User: The target is an anti-anti-sigma regulatory factor from Actinomycetospora: MDVEATPAEAVETGNLEQRRRVATAEAVDEALAGARSGRPVVAVRRFGEGALVVALGGHVDHATVRHVEAVLRNLHHLASRHLVVDLTAVRRCDVGLARVLGHARIRCLVDDAAVTVQNLPDELRGEYGHQIGRPASTP
The starting nanobody, numbered sequentially along its chain, is: EVQLVESGGGLVQPGGSLRLSCVGSGRSLSSYYMGWYRQAPGQEPEFLARISTSGKIRYADSVKGRFTISRDLAKSTVYLQMDYLKPEDTAVYYCNAISVRSFSQAWGQGTQVTVSS

Modelled complex:
Amino acid sequence: MDVEATPAEAVETGNLEQRRRVATAEAVDEALAGARSGRPVVAVRRFGEGALVVALGGHVDHATVRHVEAVLRNLHHLASRHLVVDLTAVRRCDVGLARVLGHARIRCLVDDAAVTVQNLPDELRGEYGHQIGRPASTP
Amino acid sequence: EVQLVESGGGLVQPGGSLRLSCVGSGRSLSSYYMGWYRQAPGQEPEFLARISTSGKIRYADSVKGRFTISRDLAKSTVYLQMDYLKPEDTAVYYCNAISVRSFSQAWGQGTQVTVSS
């Protein structure tokens, strides 16, 4: 998979190491345009001061899910307030993505960072709901 | 799996105080992030406070300065001291345990807090 070769990361002024992992909005939009053919895309960008956006696109197969898991695990300390996972450009996805998103939610929860999943595919709704849980005593 | 039981809720007048307790059993609390949430009818649960495995504490802005989380690991208990209570604090209060190693959460059954003149 050549998703890692995509120029999805960018440098911002300030913390140089963290900035090398975050792309500009323009670079992310260009990478996502390629996802229309089904090519898997994983792109990270900043939104405002406290949010990171991880955009996925194309066919997110089992191998791509493994890559997404690694990306999300390495980014949790960079998301100061909010992690957004944007699935708008996903054409198809392996159901394992739901578990990976649930694990990311747990990591962000203990750091008091919010997680938002945009445009969750219908085939993931049941499994993702199970992964994120709710208070058990709420009938 | 850890089991959690809250107690200490009740009726209190505005400006009053309550101390909630959350007793854990089944596993040591030392390996869990322990927290408090509350939920009013028809609303999503609201995070209030969390104490990490190492003792680092965080509070929601809405309760900072009025609520205090603490724990006694020897008694397997987590506390929420609530001072200067307001009618807006009326809710069911839940204790929560999070393991980042197993990616799991446990919740208590809740204890009702009612702040009313």

Expert: All the structures and binding outcomes discussed here come from computation, not from measurement.

User: What happens with R50V in CDR2 and V100A in CDR3?

Expert: The variant ranks worse than the starting design. Binder R50 hydrogen-bonds to the backbone of target L109 and forms a salt bridge with target D112, while binder V100 rests against target V110. Valine cannot make those polar bonds, and alanine offers less hydrophobic surface. The variant has no reliable pose, and either mutation could be responsible.

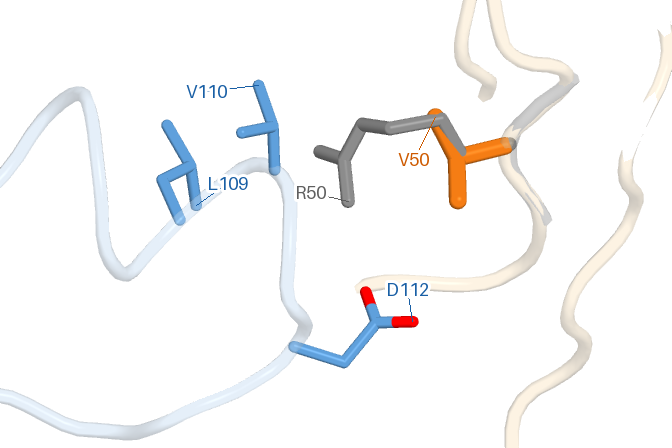
R50V laid onto the earlier pose near target L109, V110 and D112, with the old side chain gray, the new one orange and target residues blue. Each close-up shows one of several predicted models, with close polar atoms joined by dashes; some don't hold up in repeat predictions, and the text doesn't count them.

User: And R58H, in CDR2?

Expert: Predicted affinity is lower. Binder R58 lies against target D112 and pairs with its charge. Histidine is shorter and mostly neutral, so this design may depend on that salt bridge, though the new pose is too uncertain to tell.

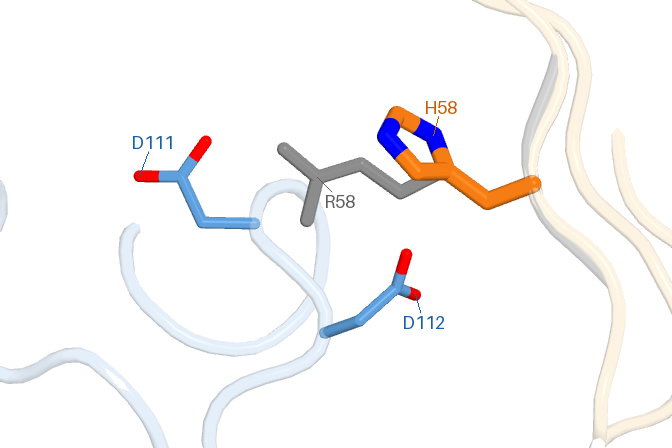
R58H overlaid on the earlier pose, beside target D111 and D112.

User: How about Y33H in CDR1 with R58K?

Expert: This pair ranks worse, so the starting design remains the incumbent. Binder Y33 covers target V110, and histidine is a smaller, more polar ring. Lysine keeps the charge facing target D112 but lacks arginine's broad, flat tip. No dependable placement emerges to separate their effects.

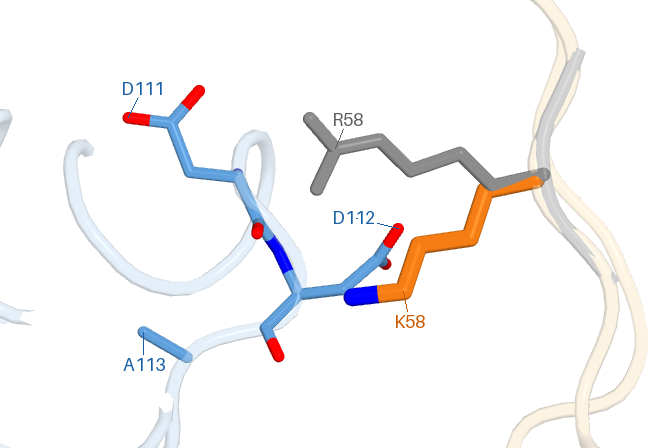
R58K overlaid on the earlier pose, near target D111, D112 and A113.

User: What do S52K in CDR2 and Q105E in CDR3 do?

Expert: Predicted affinity is higher, and the variant becomes the incumbent. Binder S52 has no consistent contact, whereas K52 hydrogen-bonds to the backbone of target V110 and forms a salt bridge with target D112. Binder E105 keeps the glutamine's contact with target I106 and adds a salt bridge to target R105. Each new charge meets an opposite one, so both plausibly contribute. Elsewhere, the binder's framework W107 gains a hydrogen bond to the backbone of target I132 and touches target G133, while binder I98 loses target V110.

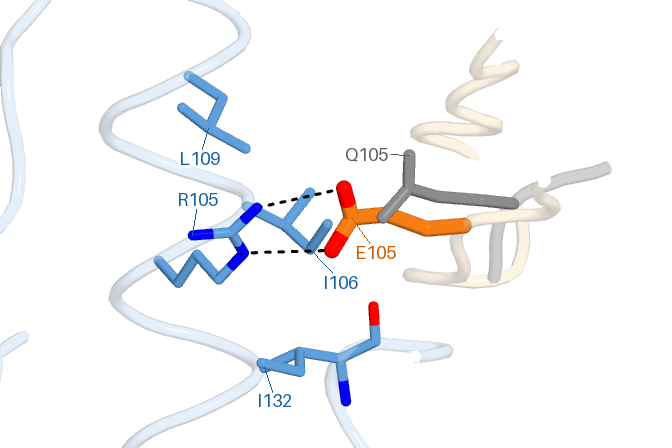
Q105E with target R105, I106, L109 and I132.

User: Building on that, what about K52Y with S104Q in CDR3?

Expert: The variant ranks far worse and cannot be placed with confidence. Tyrosine removes the charge that binder K52 offers target D112, a likely cost. Binder S104 only grazes target I106, but the longer glutamine could also matter.

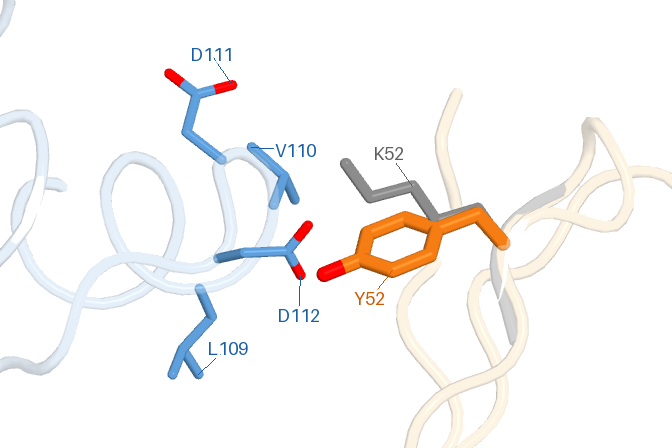
K52Y overlaid on the earlier pose, near target L109, V110, D111 and D112.

User: And E105N alone?

Expert: Predicted affinity is far lower. Binder E105 pairs with target R105 and leans on target I106, while asparagine is neutral and shorter. The pose is uncertain, but the result suggests that glutamate's charge, its reach or both matter here.

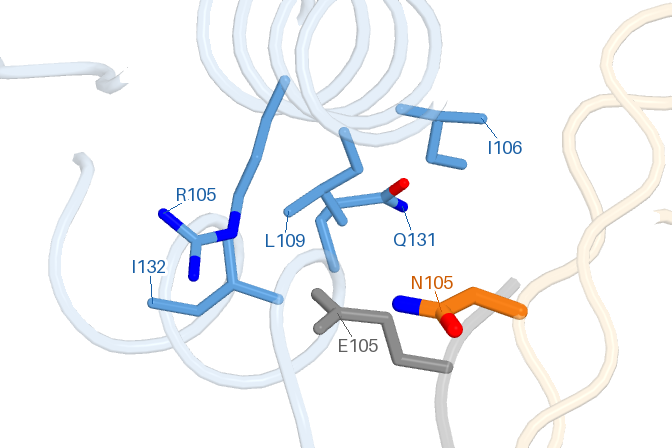
E105N with target R105, I106, L109, Q131 and I132.

User: How does F103M in CDR3 fare?

Expert: It ranks better and joins K52 and E105 in the incumbent. Binder F103 sits against H103, I106 and R107 on a target helix. Methionine keeps H103 and I106 but leaves R107, and binder V100 loses target V110. Those losses do not explain the gain; perhaps a flexible side chain fits the helix more comfortably than a rigid ring.

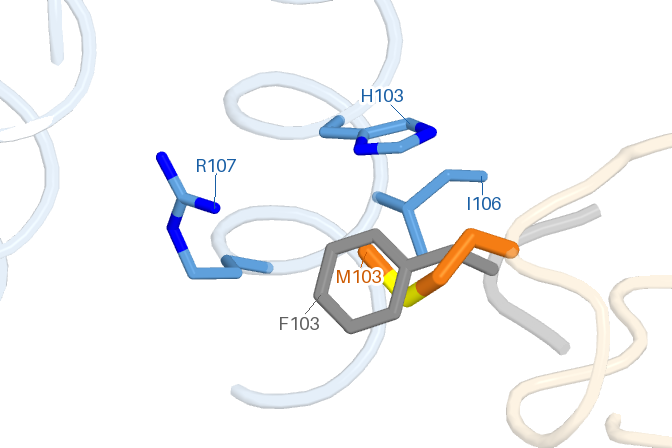
F103M against target H103, I106 and R107.

User: What about R58H on this incumbent, together with I98L in CDR3?

Expert: Predicted affinity is far higher, and both mutations carry forward. Binder residue 98 shifts from target I106 and L109 to L109 and V110, so leucine's different branching may suit that hydrophobic patch. Binder V100 regains target V110, while binder E105 loses target I106. Binder H58 stays against target D112 without a salt bridge. R58H alone ranks worse in the starting design, so K52 may now supply the charge D112 needs, or L98 may outweigh a cost. Neither mutation is isolated in this background.

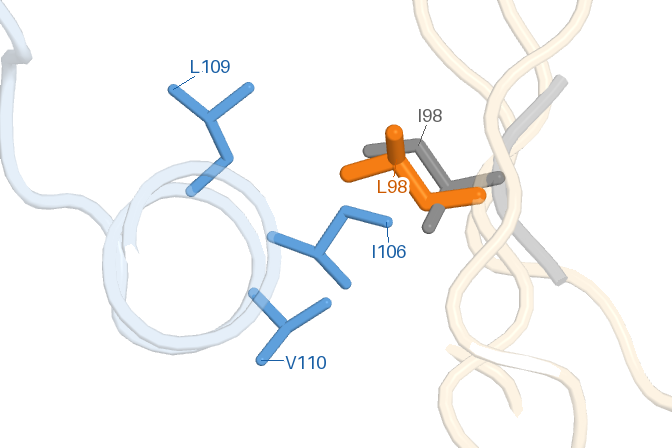
I98L with target I106, L109 and V110.

User: What is the result of Y33N with R50K?

Expert: Against the updated incumbent, it ranks far worse, with no trustworthy pose. Asparagine lacks the ring that binder Y33 lays over target V110. Lysine stays positive but may not reproduce binder R50's hydrogen bond to the backbone of target L109. Either loss could account for it.

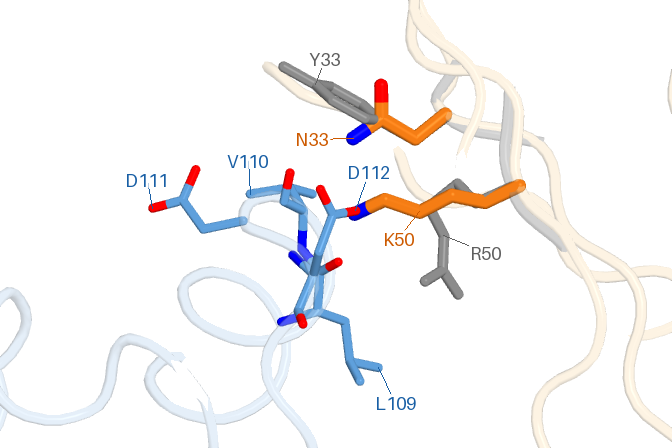
R50K and Y33N overlaid on the earlier pose, near target L109, V110, D111 and D112.

User: And Y33A with H58K?

Expert: Predicted affinity falls a long way. Binder A33 hardly reaches target V110, which tyrosine covers. Binder K58 touches target D112 as histidine does, with no salt bridge despite its charge. The lost cover over V110 is the clearer change, although lysine may share the blame.

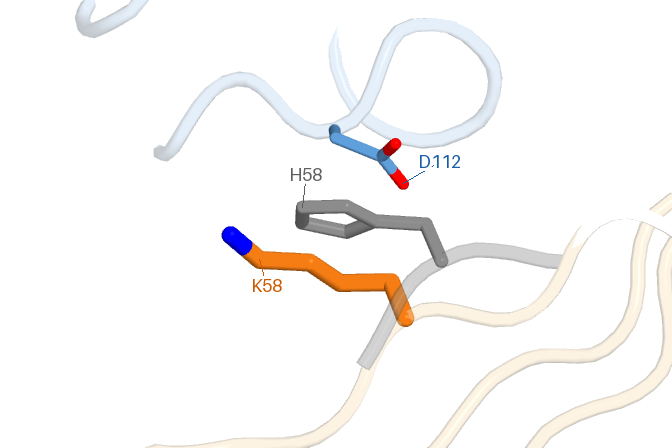
H58K beside target D112.

User: What about Y33F and L98W?

Expert: The variant ranks far worse, and its position on the target is unresolved. Phenylalanine keeps binder Y33's ring for target V110 but drops the hydroxyl. Tryptophan is much bulkier than binder L98 and may crowd target L109 and V110. That is the more drastic change, but the hydroxyl could count too.

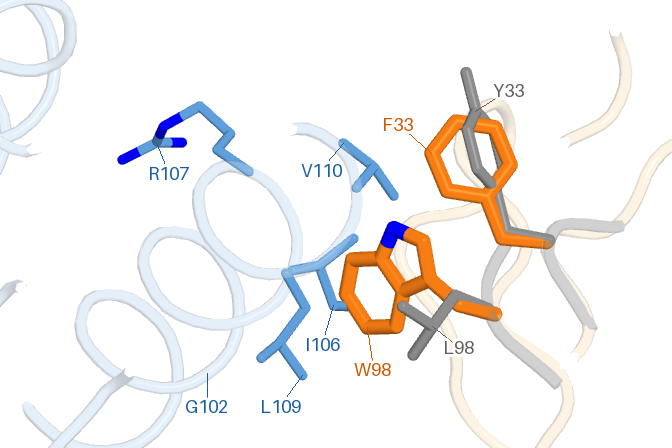
L98W and Y33F overlaid on the earlier pose, near target G102, I106, R107, L109 and V110.

User: How do L98F and S104N fare?

Expert: They give a far lower predicted affinity. Binder F98 keeps target L109 and V110 and adds I106, while binder N104 only brushes I106, as serine does. Binder R50 gains a salt bridge with target D112, but binder V100 comes off target V110. The ring may disturb the fit of CDR3 even as it touches more of the helix.

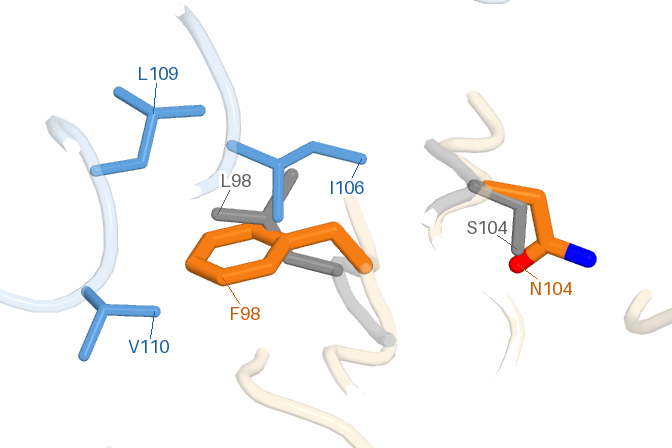
L98F and S104N with target I106, L109 and V110.

User: What does E105I do?

Expert: It ranks far worse. In the incumbent, binder E105 forms a salt bridge with target R105 and touches target I132. Isoleucine trades these for contact with target I106, and binder R50 picks up a salt bridge with target D112. Since asparagine also ranks far worse here, the negative charge looks like the important feature.

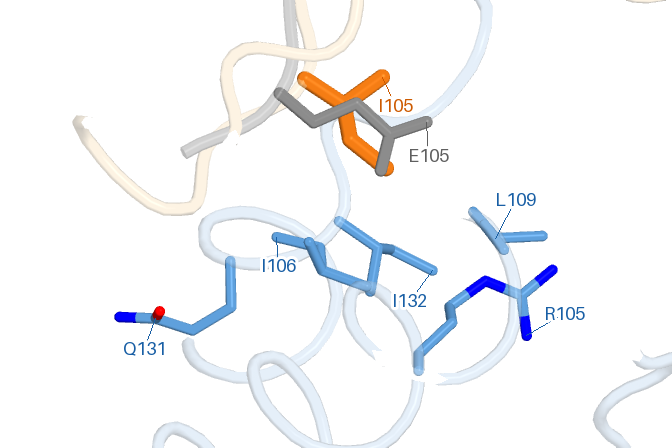
E105I with target R105, I106, L109, Q131 and I132.

User: And S99F with S104W, both in CDR3?

Expert: Predicted affinity is much lower. Both binder serines only skim target I106. F99 makes no lasting contact, W104 is as marginal as the serine, and binder L98 loses target V110. The large rings gain nothing at the interface and may shift the loop.

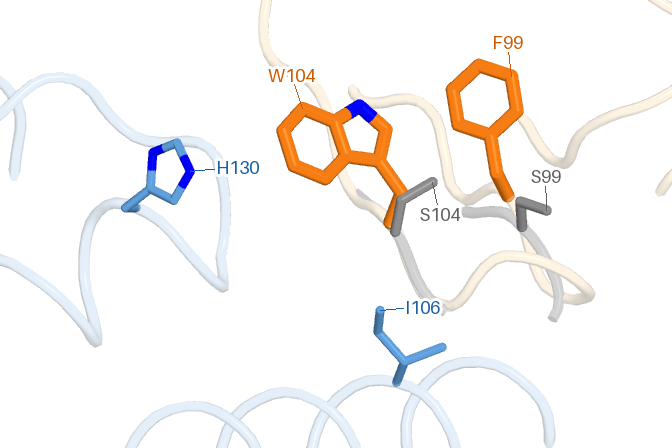
S104W and S99F with target I106 and H130.

User: What about S99N by itself?

Expert: Predicted affinity is essentially unchanged, and the incumbent keeps S99. Asparagine gives up the serine's faint contact with target I106, which suggests that this contact contributes little.

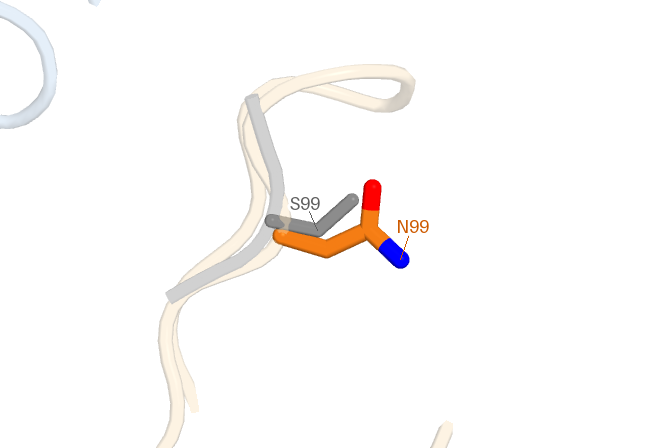
S99N, with no target residue close enough to be drawn.

User: How does H58F with L98F compare?

Expert: It ranks far worse. Binder F58 lies against target D112 as histidine does, though it offers the carboxylate no polar partner. Binder F98 again adds target I106 while binder V100 loses target V110. That repeated pattern casts suspicion on F98, although it never appears alone.

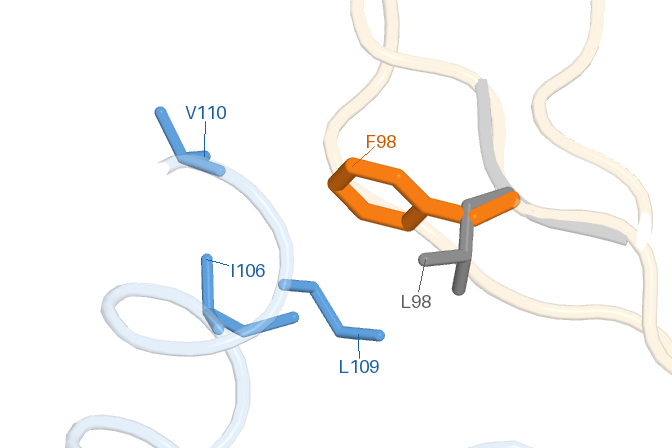
L98F with target I106, L109 and V110, the old binder laid onto the new pose.

User: What happens with Y33R and S99I?

Expert: The predicted affinity drops far below the incumbent's. Binder R33 still touches target V110 and adds a hydrogen bond to its backbone. Binder I99 has no stable contact, and binder E105 moves from target I132 to I106. These contacts do not clearly explain the drop; arginine may cover valine less well than tyrosine, or isoleucine may alter the loop.

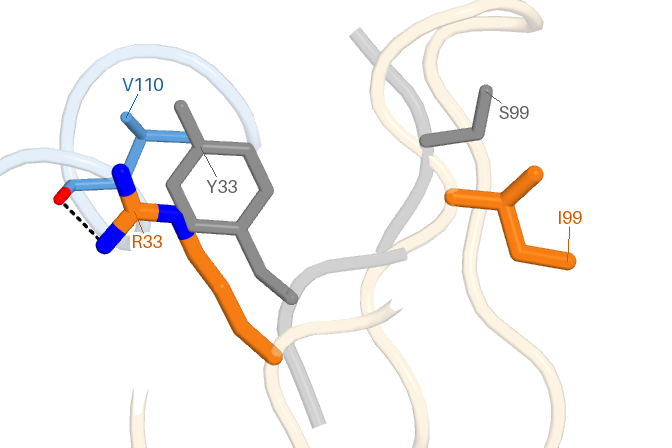
Y33R and S99I with target V110.

User: And L98G with S104D?

Expert: This variant ranks far worse and yields no credible pose. Glycine removes the binder side chain that meets target L109 and V110 and may loosen CDR3. Aspartate puts a charge near hydrophobic target I106. Either could hurt.

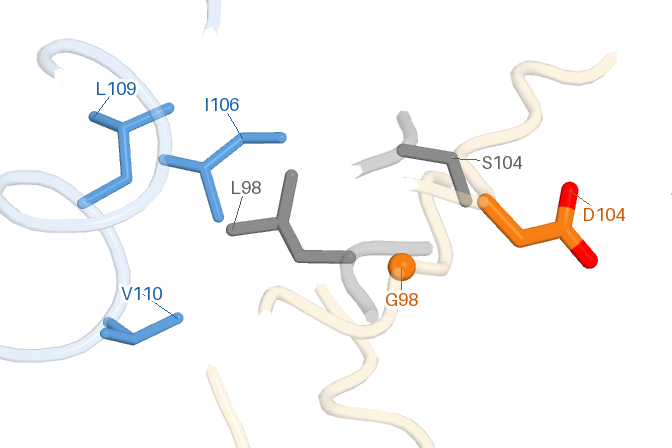
L98G and S104D overlaid on the earlier pose, near target I106, L109 and V110.

User: Which design is best overall?

Expert: The incumbent carrying S52K, R58H, I98L, F103M and Q105E ranks far better than the start and has a confidently predicted interface. Its sequence is: EVQLVESGGGLVQPGGSLRLSCVGSGRSLSSYYMGWYRQAPGQEPEFLARIKTSGKIHYADSVKGRFTISRDLAKSTVYLQMDYLKPEDTAVYYCNALSVRSMSEAWGQGTQVTVSS

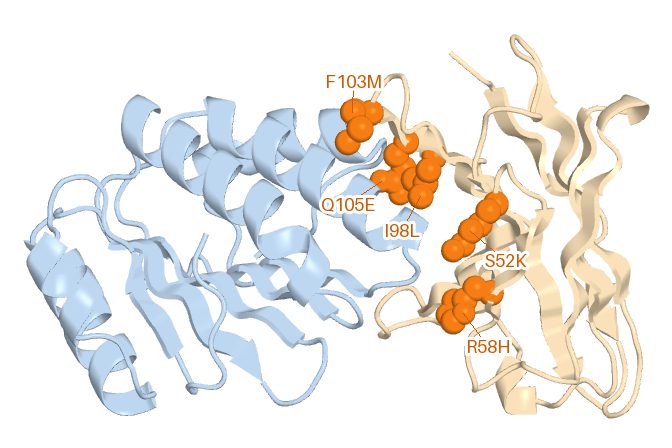
The final complex, with the target pale blue, the binder pale orange and side chains that differ from the start as orange spheres.

User: What does this target want from a binder?

Expert: The predictions favor a close hydrophobic fit on the target helix bearing I106, L109 and V110, flanked by complementary charges. Binder Y33, L98 and V100 gather around target V110, with L98 also meeting L109. Binder M103 lies against target H103 and I106, where flexible methionine is preferred to phenylalanine.

On one flank, they favor positive binder residues: K52 for target D112 and the V110 backbone, and R50 for the L109 backbone. With K52 and L98 present, histidine serves at binder position 58. On the other flank, they favor negative binder E105 facing target R105, while binder W107 hydrogen-bonds to the backbone of target I132 and rests on G133 and R134.

The clearest thing to avoid is a neutral replacement for binder E105. Variants that replace binder Y33, R50 or K52, put an aromatic ring or glycine at 98, or change S104 also rank worse, though each carries a second mutation. Binder position 99 tolerates asparagine, but extra bulk in that loop brings no predicted benefit.